Single substitutions in a helical minibinder against a Kutzneria DUF6879 protein

The starting design was a 77-residue minibinder that laid two helices against a mostly helical patch of its target, a DUF6879 domain-containing protein from Kutzneria. All structures and binding effects described here were computed, and none was measured.

Target sequence: MTRISRDQFQDLFSRFERSAWRLETQGWYDEPDEGALLAQWLADPDAGAQATLEWFADWPELIVAQVAEGKRYARVRVLTEPPTDYLRWQLGVITAPAVAAGEDIRVLPADTAAGLTLGAADFWLFDDSTAAVLDFEHGQVIGADLIAGPAVEQFRAIRATAWDHALRFEEYQRRQ

Starting binder sequence: KKKMTKEELKERLKRLYKQFKKAVKKLKKAMKKLKKSKDDDDDDEAAKAISAYLFILYIIARYAFKLLKELQKQEKQ

Computed backbone of the complex, before any changes:
Amino acid sequence: MTRISRDQFQDLFSRFERSAWRLETQGWYDEPDEGALLAQWLADPDAGAQATLEWFADWPELIVAQVAEGKRYARVRVLTEPPTDYLRWQLGVITAPAVAAGEDIRVLPADTAAGLTLGAADFWLFDDSTAAVLDFEHGQVIGADLIAGPAVEQFRAIRATAWDHALRFEEYQRRQ
Amino acid sequence: KKKMTKEELKERLKRLYKQFKKAVKKLKKAMKKLKKSKDDDDDDEAAKAISAYLFILYIIARYAFKLLKELQKQEKQ
Repeated sequence: MTRISRDQFQDLFSRFERSAWRLETQGWYDEPDEGALLAQWLADPDAGAQATLEWFADWPELIVAQVAEGKRYARVRVLTEPPTDYLRWQLGVITAPAVAAGEDIRVLPADTAAGLTLGAADFWLFDDSTAAVLDFEHGQVIGADLIAGPAVEQFRAIRATAWDHALRFEEYQRRQ
Repeated sequence: KKKMTKEELKERLKRLYKQFKKAVKKLKKAMKKLKKSKDDDDDDEAAKAISAYLFILYIIARYAFKLLKELQKQEKQ
């Protein structure tokens, strides 16, 4: 187990070779600029969605480029009940373009998640072999713990369970 | 980050073309849904998909131009 900084964590996205998989367990995060964009969207959904999409271009660009390198991205987003404004904004505005870019995004309803043993930690699993367990302070990533070797198996198991029970994003949309 | 080889650039352009074809196919499917829609929820879903795939096609085209410019530079070197 090795503690890394926020900057070292960001560098991992340049270094993995084949795949990146994320578990998102929180109903809210405080990423830069998101608070203002969410507020804008709540006040005026059309203008807020446009501003959000202009801001969000970097992630779809990364996904397109790395899929062109032969890499894969996927995630499961665990929902709260009721959904927070943050989750409604994320799922309503930015998830479709991320999926269109090639990220395989699934959604895990709160009642389904409550019946599973996933833990409370957000993590990225790189190349099936390295887990980056995220550390948050006030909704912001401040670092991660890197886990490799036999201890990674517990994160592969969490991934399998979450993935098998989560809805594809398009199925989730049809049910709304 | 190390400079990409000519062969790596060509392989990325091939994968990018596959992404482009997939996005066009998805865009066409969403446009057919919008044309046939009898349900407000289907209309909203189709419109979001159309917007998302147009945006991704724009991103793909921009990245393809960057890769083509790099390939042209390497052929002059």

On the binder's first helix, R12, R15 and L16 gathered around target A68, near the end of a target helix. R12 formed a salt bridge with target E69, while binder R15 and Q19 hydrogen-bonded to the target backbone at A68 and V64, respectively.

The second helix covered a largely nonpolar surface. Binder A52, Y53 and I56 met target A96, P97, A100 and A101, while binder F55, I59, I60 and Y63 lay along the target stretch from A57 to A65. Binder R62 added a salt bridge with target E61. Each variant was compared with the best design so far, termed the reference, and every substitution was made in the binder.

1. F55Y added a hydroxyl to a second-helix ring that rested on target A57 and P60. Judged against the reference, the variant's predicted hold on the target was looser, and F55 was retained. The tyrosine kept the contact with A57 but lost P60, which suggested that the more polar ring sat less comfortably across these two nonpolar residues in this design.

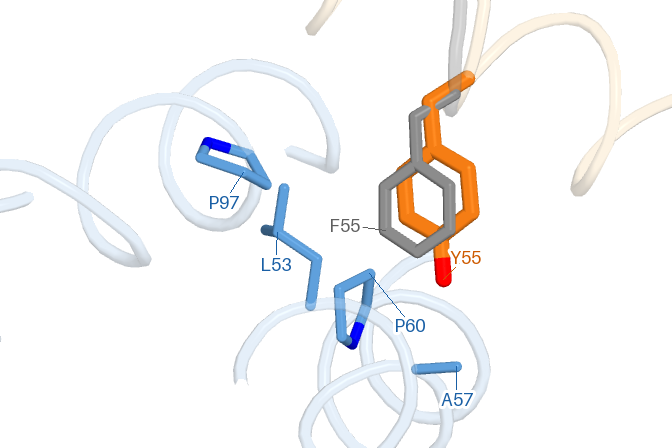
F55Y beside target L53, A57, P60 and P97, with the old side chain in gray, the new one in orange and target residues in blue. In every panel, a dashed line is a polar contact in that particular model; the discussion ignores those that don't recur across predictions.

2. D43I replaced a second-helix aspartate, which had no lasting contact with the target, with a nonpolar residue. Predicted binding showed a gain, and the variant became the reference. I43 made no lasting contact either, but nearby binder E45 acquired a hydrogen bond to target Q173. The benefit was presumably indirect: removing one charge from a run of acidic residues may have eased repulsion and steadied this part of the helix.

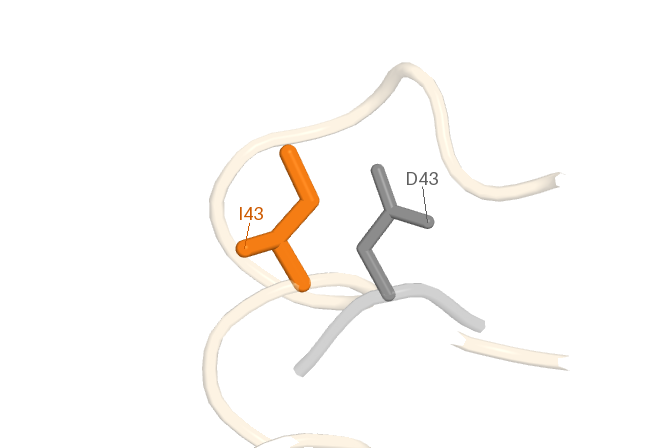
The D43I substitution, with no target residue near enough to be drawn.

3. R12S put a small polar residue in place of the first-helix arginine that touched target A68 and paired with E69. Modelled engagement of the target persisted essentially unchanged, and the substitution was not carried forward. Serine gave up E69 but stayed against A68 and hydrogen-bonded to its backbone, perhaps compensating for the salt bridge. The bond from binder E45 to target Q173 also disappeared, casting doubt on it as the source of the preceding gain.

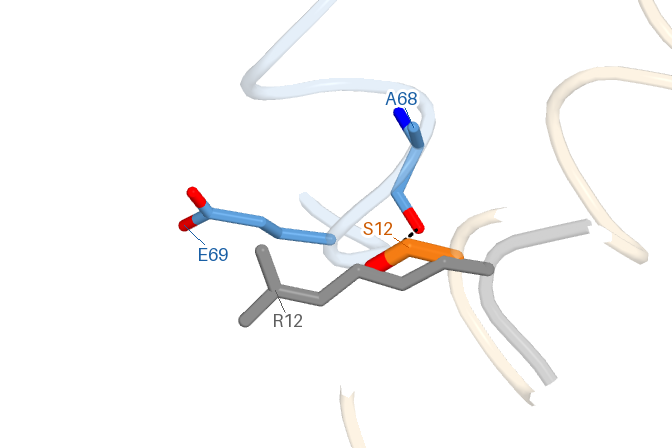
R12S shown with target A68 and E69.

4. R15N shortened and neutralized a first-helix residue that bonded to the backbone of target A68 and lay against A68, E69 and G70. The variant's predicted affinity came out even with that of the reference, which stayed in place. Asparagine touched only A68 but preserved the backbone bond, so the longer reach of arginine appeared dispensable. Binder E45 again lost its bond to target Q173 without evident cost.

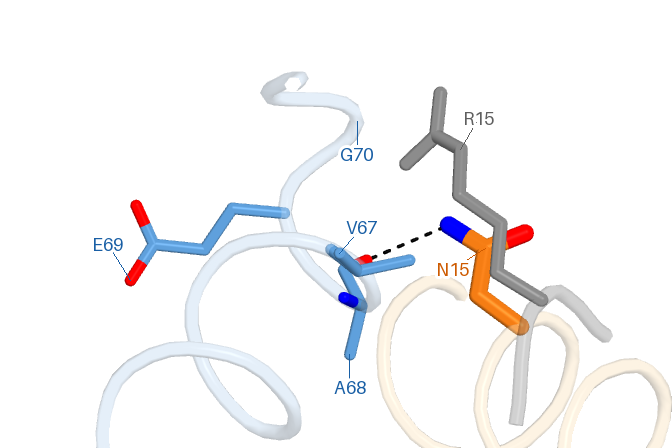
R15N alongside target V67, A68, E69 and G70.

5. I56P introduced proline into the second helix, where isoleucine had nestled against target A100 and A101. The computed hold on the target was far looser than that of the reference, and the variant was discarded. No reliable bound arrangement emerged, so new contacts could not be assigned. Proline lacks the amide hydrogen needed for helical hydrogen bonding, and it may have distorted the helix while also removing the fit of isoleucine.

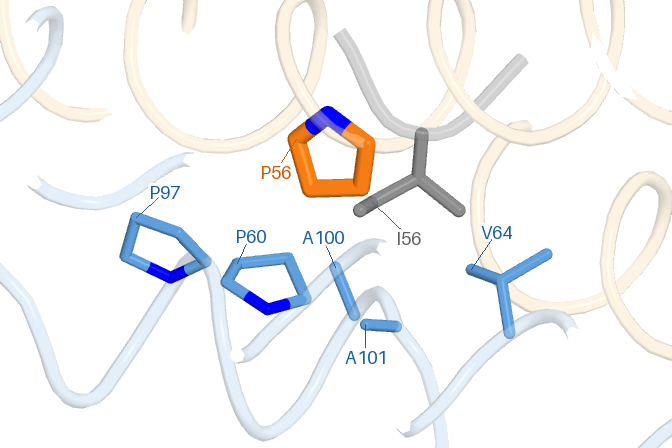
I56P among target P60, V64, P97, A100 and A101.

6. I56F exchanged the same isoleucine, with its contacts to target A100 and A101, for an aromatic residue. The result for predicted binding was a large loss relative to the reference, and I56 was kept. Again the binder could not be placed with confidence. Since phenylalanine is both nonpolar and compatible with a helix, shape was the likely difficulty: the target's alanines allow a close approach that may leave little room for a ring.

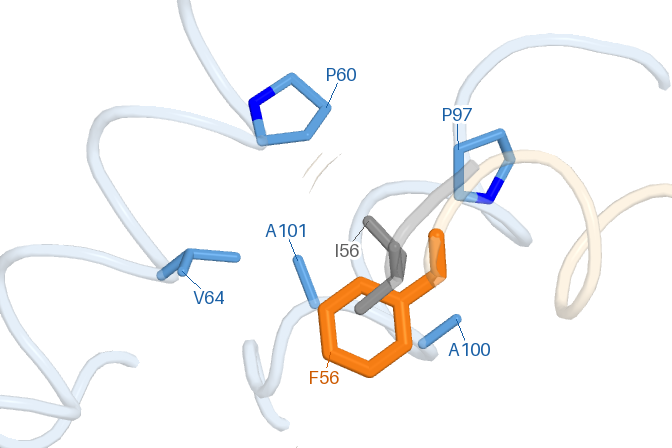
I56F with target P60, V64, P97, A100 and A101.

7. Q19M removed the amide from a first-helix position that bonded to the backbone of target V64 and touched V67. Predicted engagement remained much the same, and the reference stood. Methionine lost the hydrogen bond but lay against target V64, V67 and A68. A flexible side chain of similar length seemed able to trade one polar interaction for broader nonpolar contact.

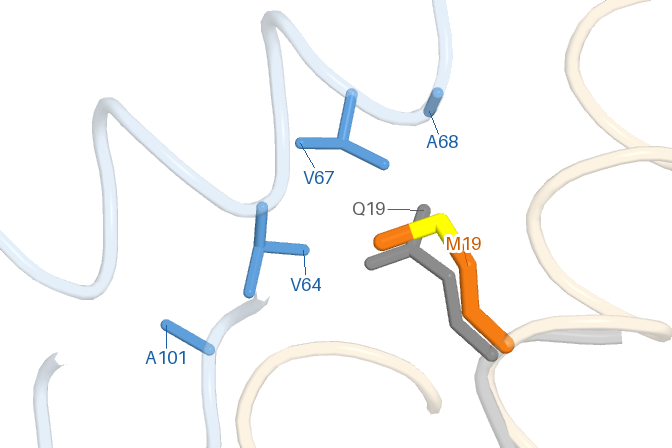
Q19M near target V64, V67, A68 and A101.

8. Q19R placed a longer, positively charged side chain where glutamine had met target V64 and V67. Set against the reference, the expected affinity came out far behind, and the variant was dropped. Arginine left both partners and bonded instead to the backbone of target V99 and A100. Binder F55 picked up target P97 and binder I56 picked up target P60, while binder E45 lost its bond to target Q173 and binder D44 came close to the like-charged target D46. Such scattered changes suggested that the binder had shifted into a less favorable position, despite its new hydrogen bonds.

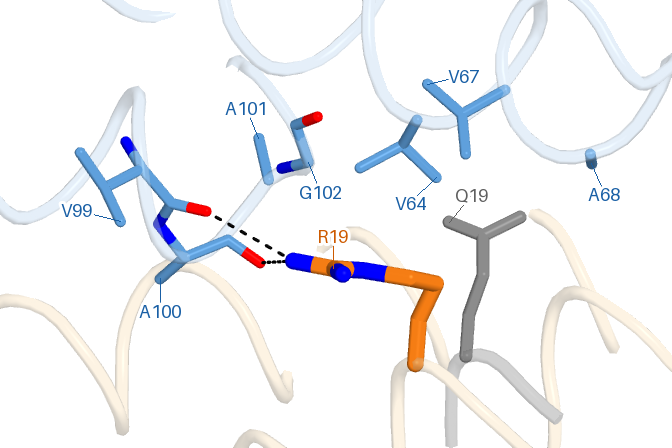
Q19R with target V64, V67, A68 and the stretch from V99 to G102.

9. E45V replaced the second-helix glutamate that touched and hydrogen-bonded to target Q173 with a short nonpolar residue. The variant's modelled hold on the target was firmer, and it became the reference, now carrying both D43I and E45V. Valine remained against Q173 without the hydrogen bond. As with D43I, a charge had left a crowded acidic segment, which may have reduced repulsion within the binder or with the acidic target. An uncharged side chain may also have been easier to shield from water.

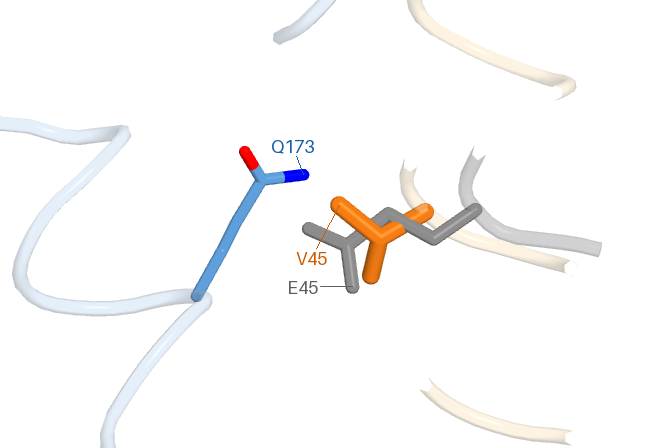
E45V next to target Q173.

10. R12L put a nonpolar side chain in place of the arginine that contacted target A68 and formed the salt bridge with E69. Predicted binding registered a loss relative to the reference, so R12 stayed. Leucine touched both residues but made no polar bond. Binder F55 gained target P97, whereas binder R15 withdrew from target E69 and G70, and binder K48 lost a backbone bond to target G92 that was present in the reference. Read alongside R12S, this implied that position 12 benefited from a polar interaction, whether with E69 or with the backbone.

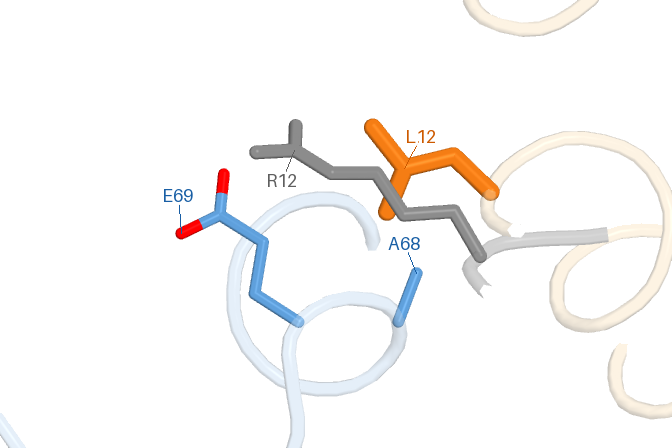
R12L beside target A68 and E69.

11. F55Y was made again, now alongside D43I and E45V, with the phenylalanine still resting on target A57 and P60. Computed engagement persisted at about the same level, and the substitution was not adopted. This time tyrosine kept P60 and lost A57. In neither background did it span both residues, although the contacts did not explain why it carried a cost only in the first.

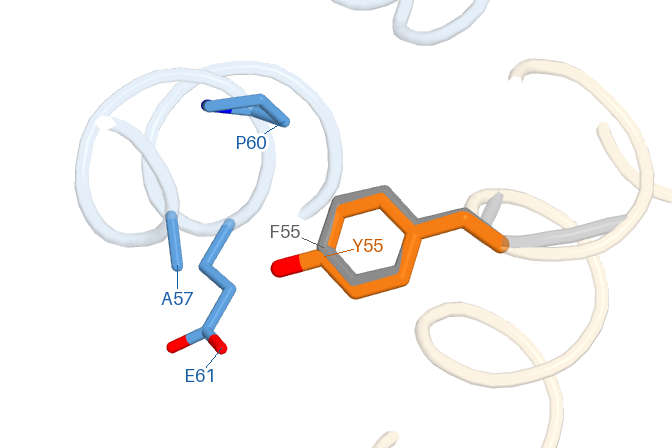
F55Y with target A57, P60 and E61.

12. R15K kept the positive charge of the arginine that bonded to the backbone of target A68 and reached across E69 and G70. The predicted affinity came out behind that of the reference, and the variant was set aside. Lysine touched only A68 and made no backbone bond, while binder I59 lost contact with target P60. Because neutral asparagine had kept the bond and been tolerated, hydrogen bonding probably mattered more here than charge.

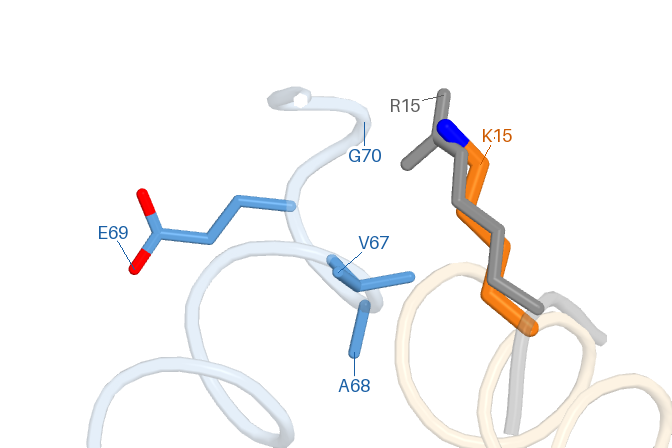
R15K near target V67, A68, E69 and G70.

13. I56Y brought a hydroxyl-bearing ring to the second-helix site facing target A100 and A101. Judged against the reference, the predicted hold was much looser, and isoleucine was retained. The complex had no dependable arrangement from which to read contacts. The result echoed I56F and supported the inference that this site could not accommodate an aromatic side chain.

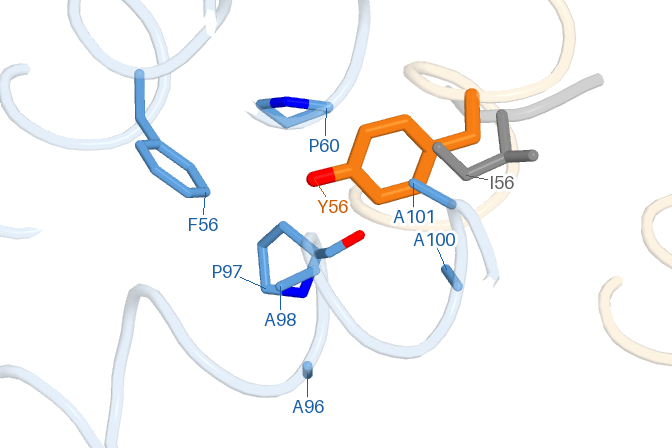
I56Y among target residues including F56, P60, P97, A100 and A101.

14. R15N was repeated with E45V now present, again replacing the arginine that spanned target A68 to G70. Modelled binding showed parity with the reference, which was left unchanged. Asparagine once more touched A68 and bonded to its backbone. Elsewhere, binder F55 gained target P97 and binder R12 lost its salt bridge with target E69. Tolerance in a second background strengthened the view that the backbone bond was the main contribution of position 15.

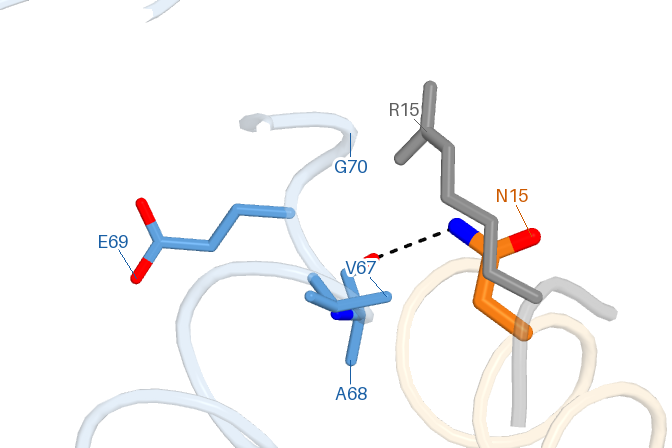
R15N shown against target V67, A68, E69 and G70.

15. Q19I substituted a branched nonpolar residue for the glutamine that bonded to the backbone of target V64 and touched V67. Predicted engagement waned sharply, and Q19 was kept. Isoleucine contacted V67 and A68 but not V64. The backbone bonds from binder R15 to target A68 and from binder K48 to target G92 were lost, as was the contact of binder I59 with target P60. Since methionine had been tolerated, loss of the amide was an unlikely sole cause; branching close to the backbone may instead have disturbed the seating of the binder.

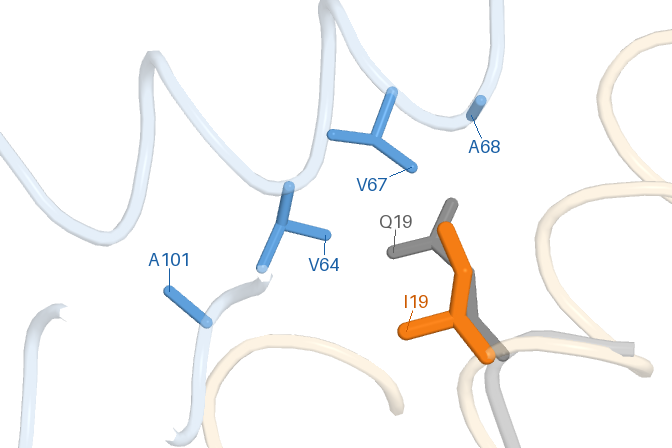
Q19I beside target V64, V67, A68 and A101.

16. Y53V replaced the second-helix tyrosine that lay against target A100 with a much smaller, branched residue. The computed affinity came out far behind that of the reference, and the variant was not retained. No trustworthy placement of the binder was obtained, leaving the cause uncertain. Valine may have been too short to cover A100, and its weaker preference for helices could have added to the penalty.

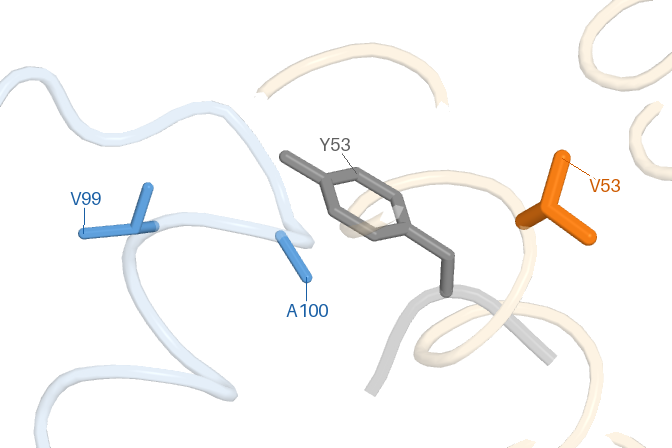
Y53V with target V99 and A100.

The best design overall carried D43I and E45V. It was predicted to bind better than the starting design, and its interface was modelled with confidence. It preserved the original contacts and added binder V45 against target Q173 and a hydrogen bond from binder K48 to the backbone of target G92.

Final binder sequence: KKKMTKEELKERLKRLYKQFKKAVKKLKKAMKKLKKSKDDDDIDVAAKAISAYLFILYIIARYAFKLLKELQKQEKQ

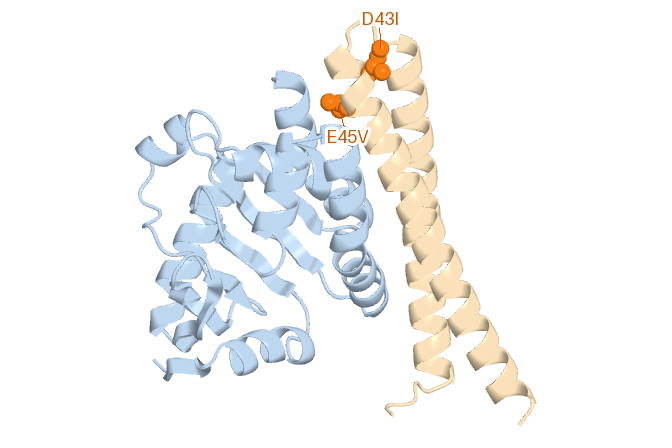
The whole final complex, with the target in pale blue, the binder in pale orange and the side chains changed by D43I and E45V as orange spheres.

Taken together, the predictions favored a binder that fitted closely over the alanine-rich target surface around A100 and A101, with isoleucine at binder position 56 and tyrosine at 53. Proline or an aromatic ring at 56, and valine at 53, were strongly disfavored. At binder position 55, phenylalanine spanned target A57 and P60, and tyrosine offered no advantage. The nonpolar contacts of binder L16, A52, I59, I60 and Y63 and the polar bonds of K48 and R62 completed the interface, but these positions were never varied.

On the binder's first helix, the predictions favored a polar partner for the end of the target helix: arginine or serine at 12 rather than leucine, and arginine or asparagine at 15, bonded to the backbone of target A68, rather than lysine. Binder position 19 suited a neutral, flexible side chain that stayed with target V64, such as glutamine or methionine, while arginine and isoleucine were choices to avoid. Both predicted gains arose outside this central patch, where nonpolar residues at binder positions 43 and 45 were favored over acidic ones, even at the price of a hydrogen bond.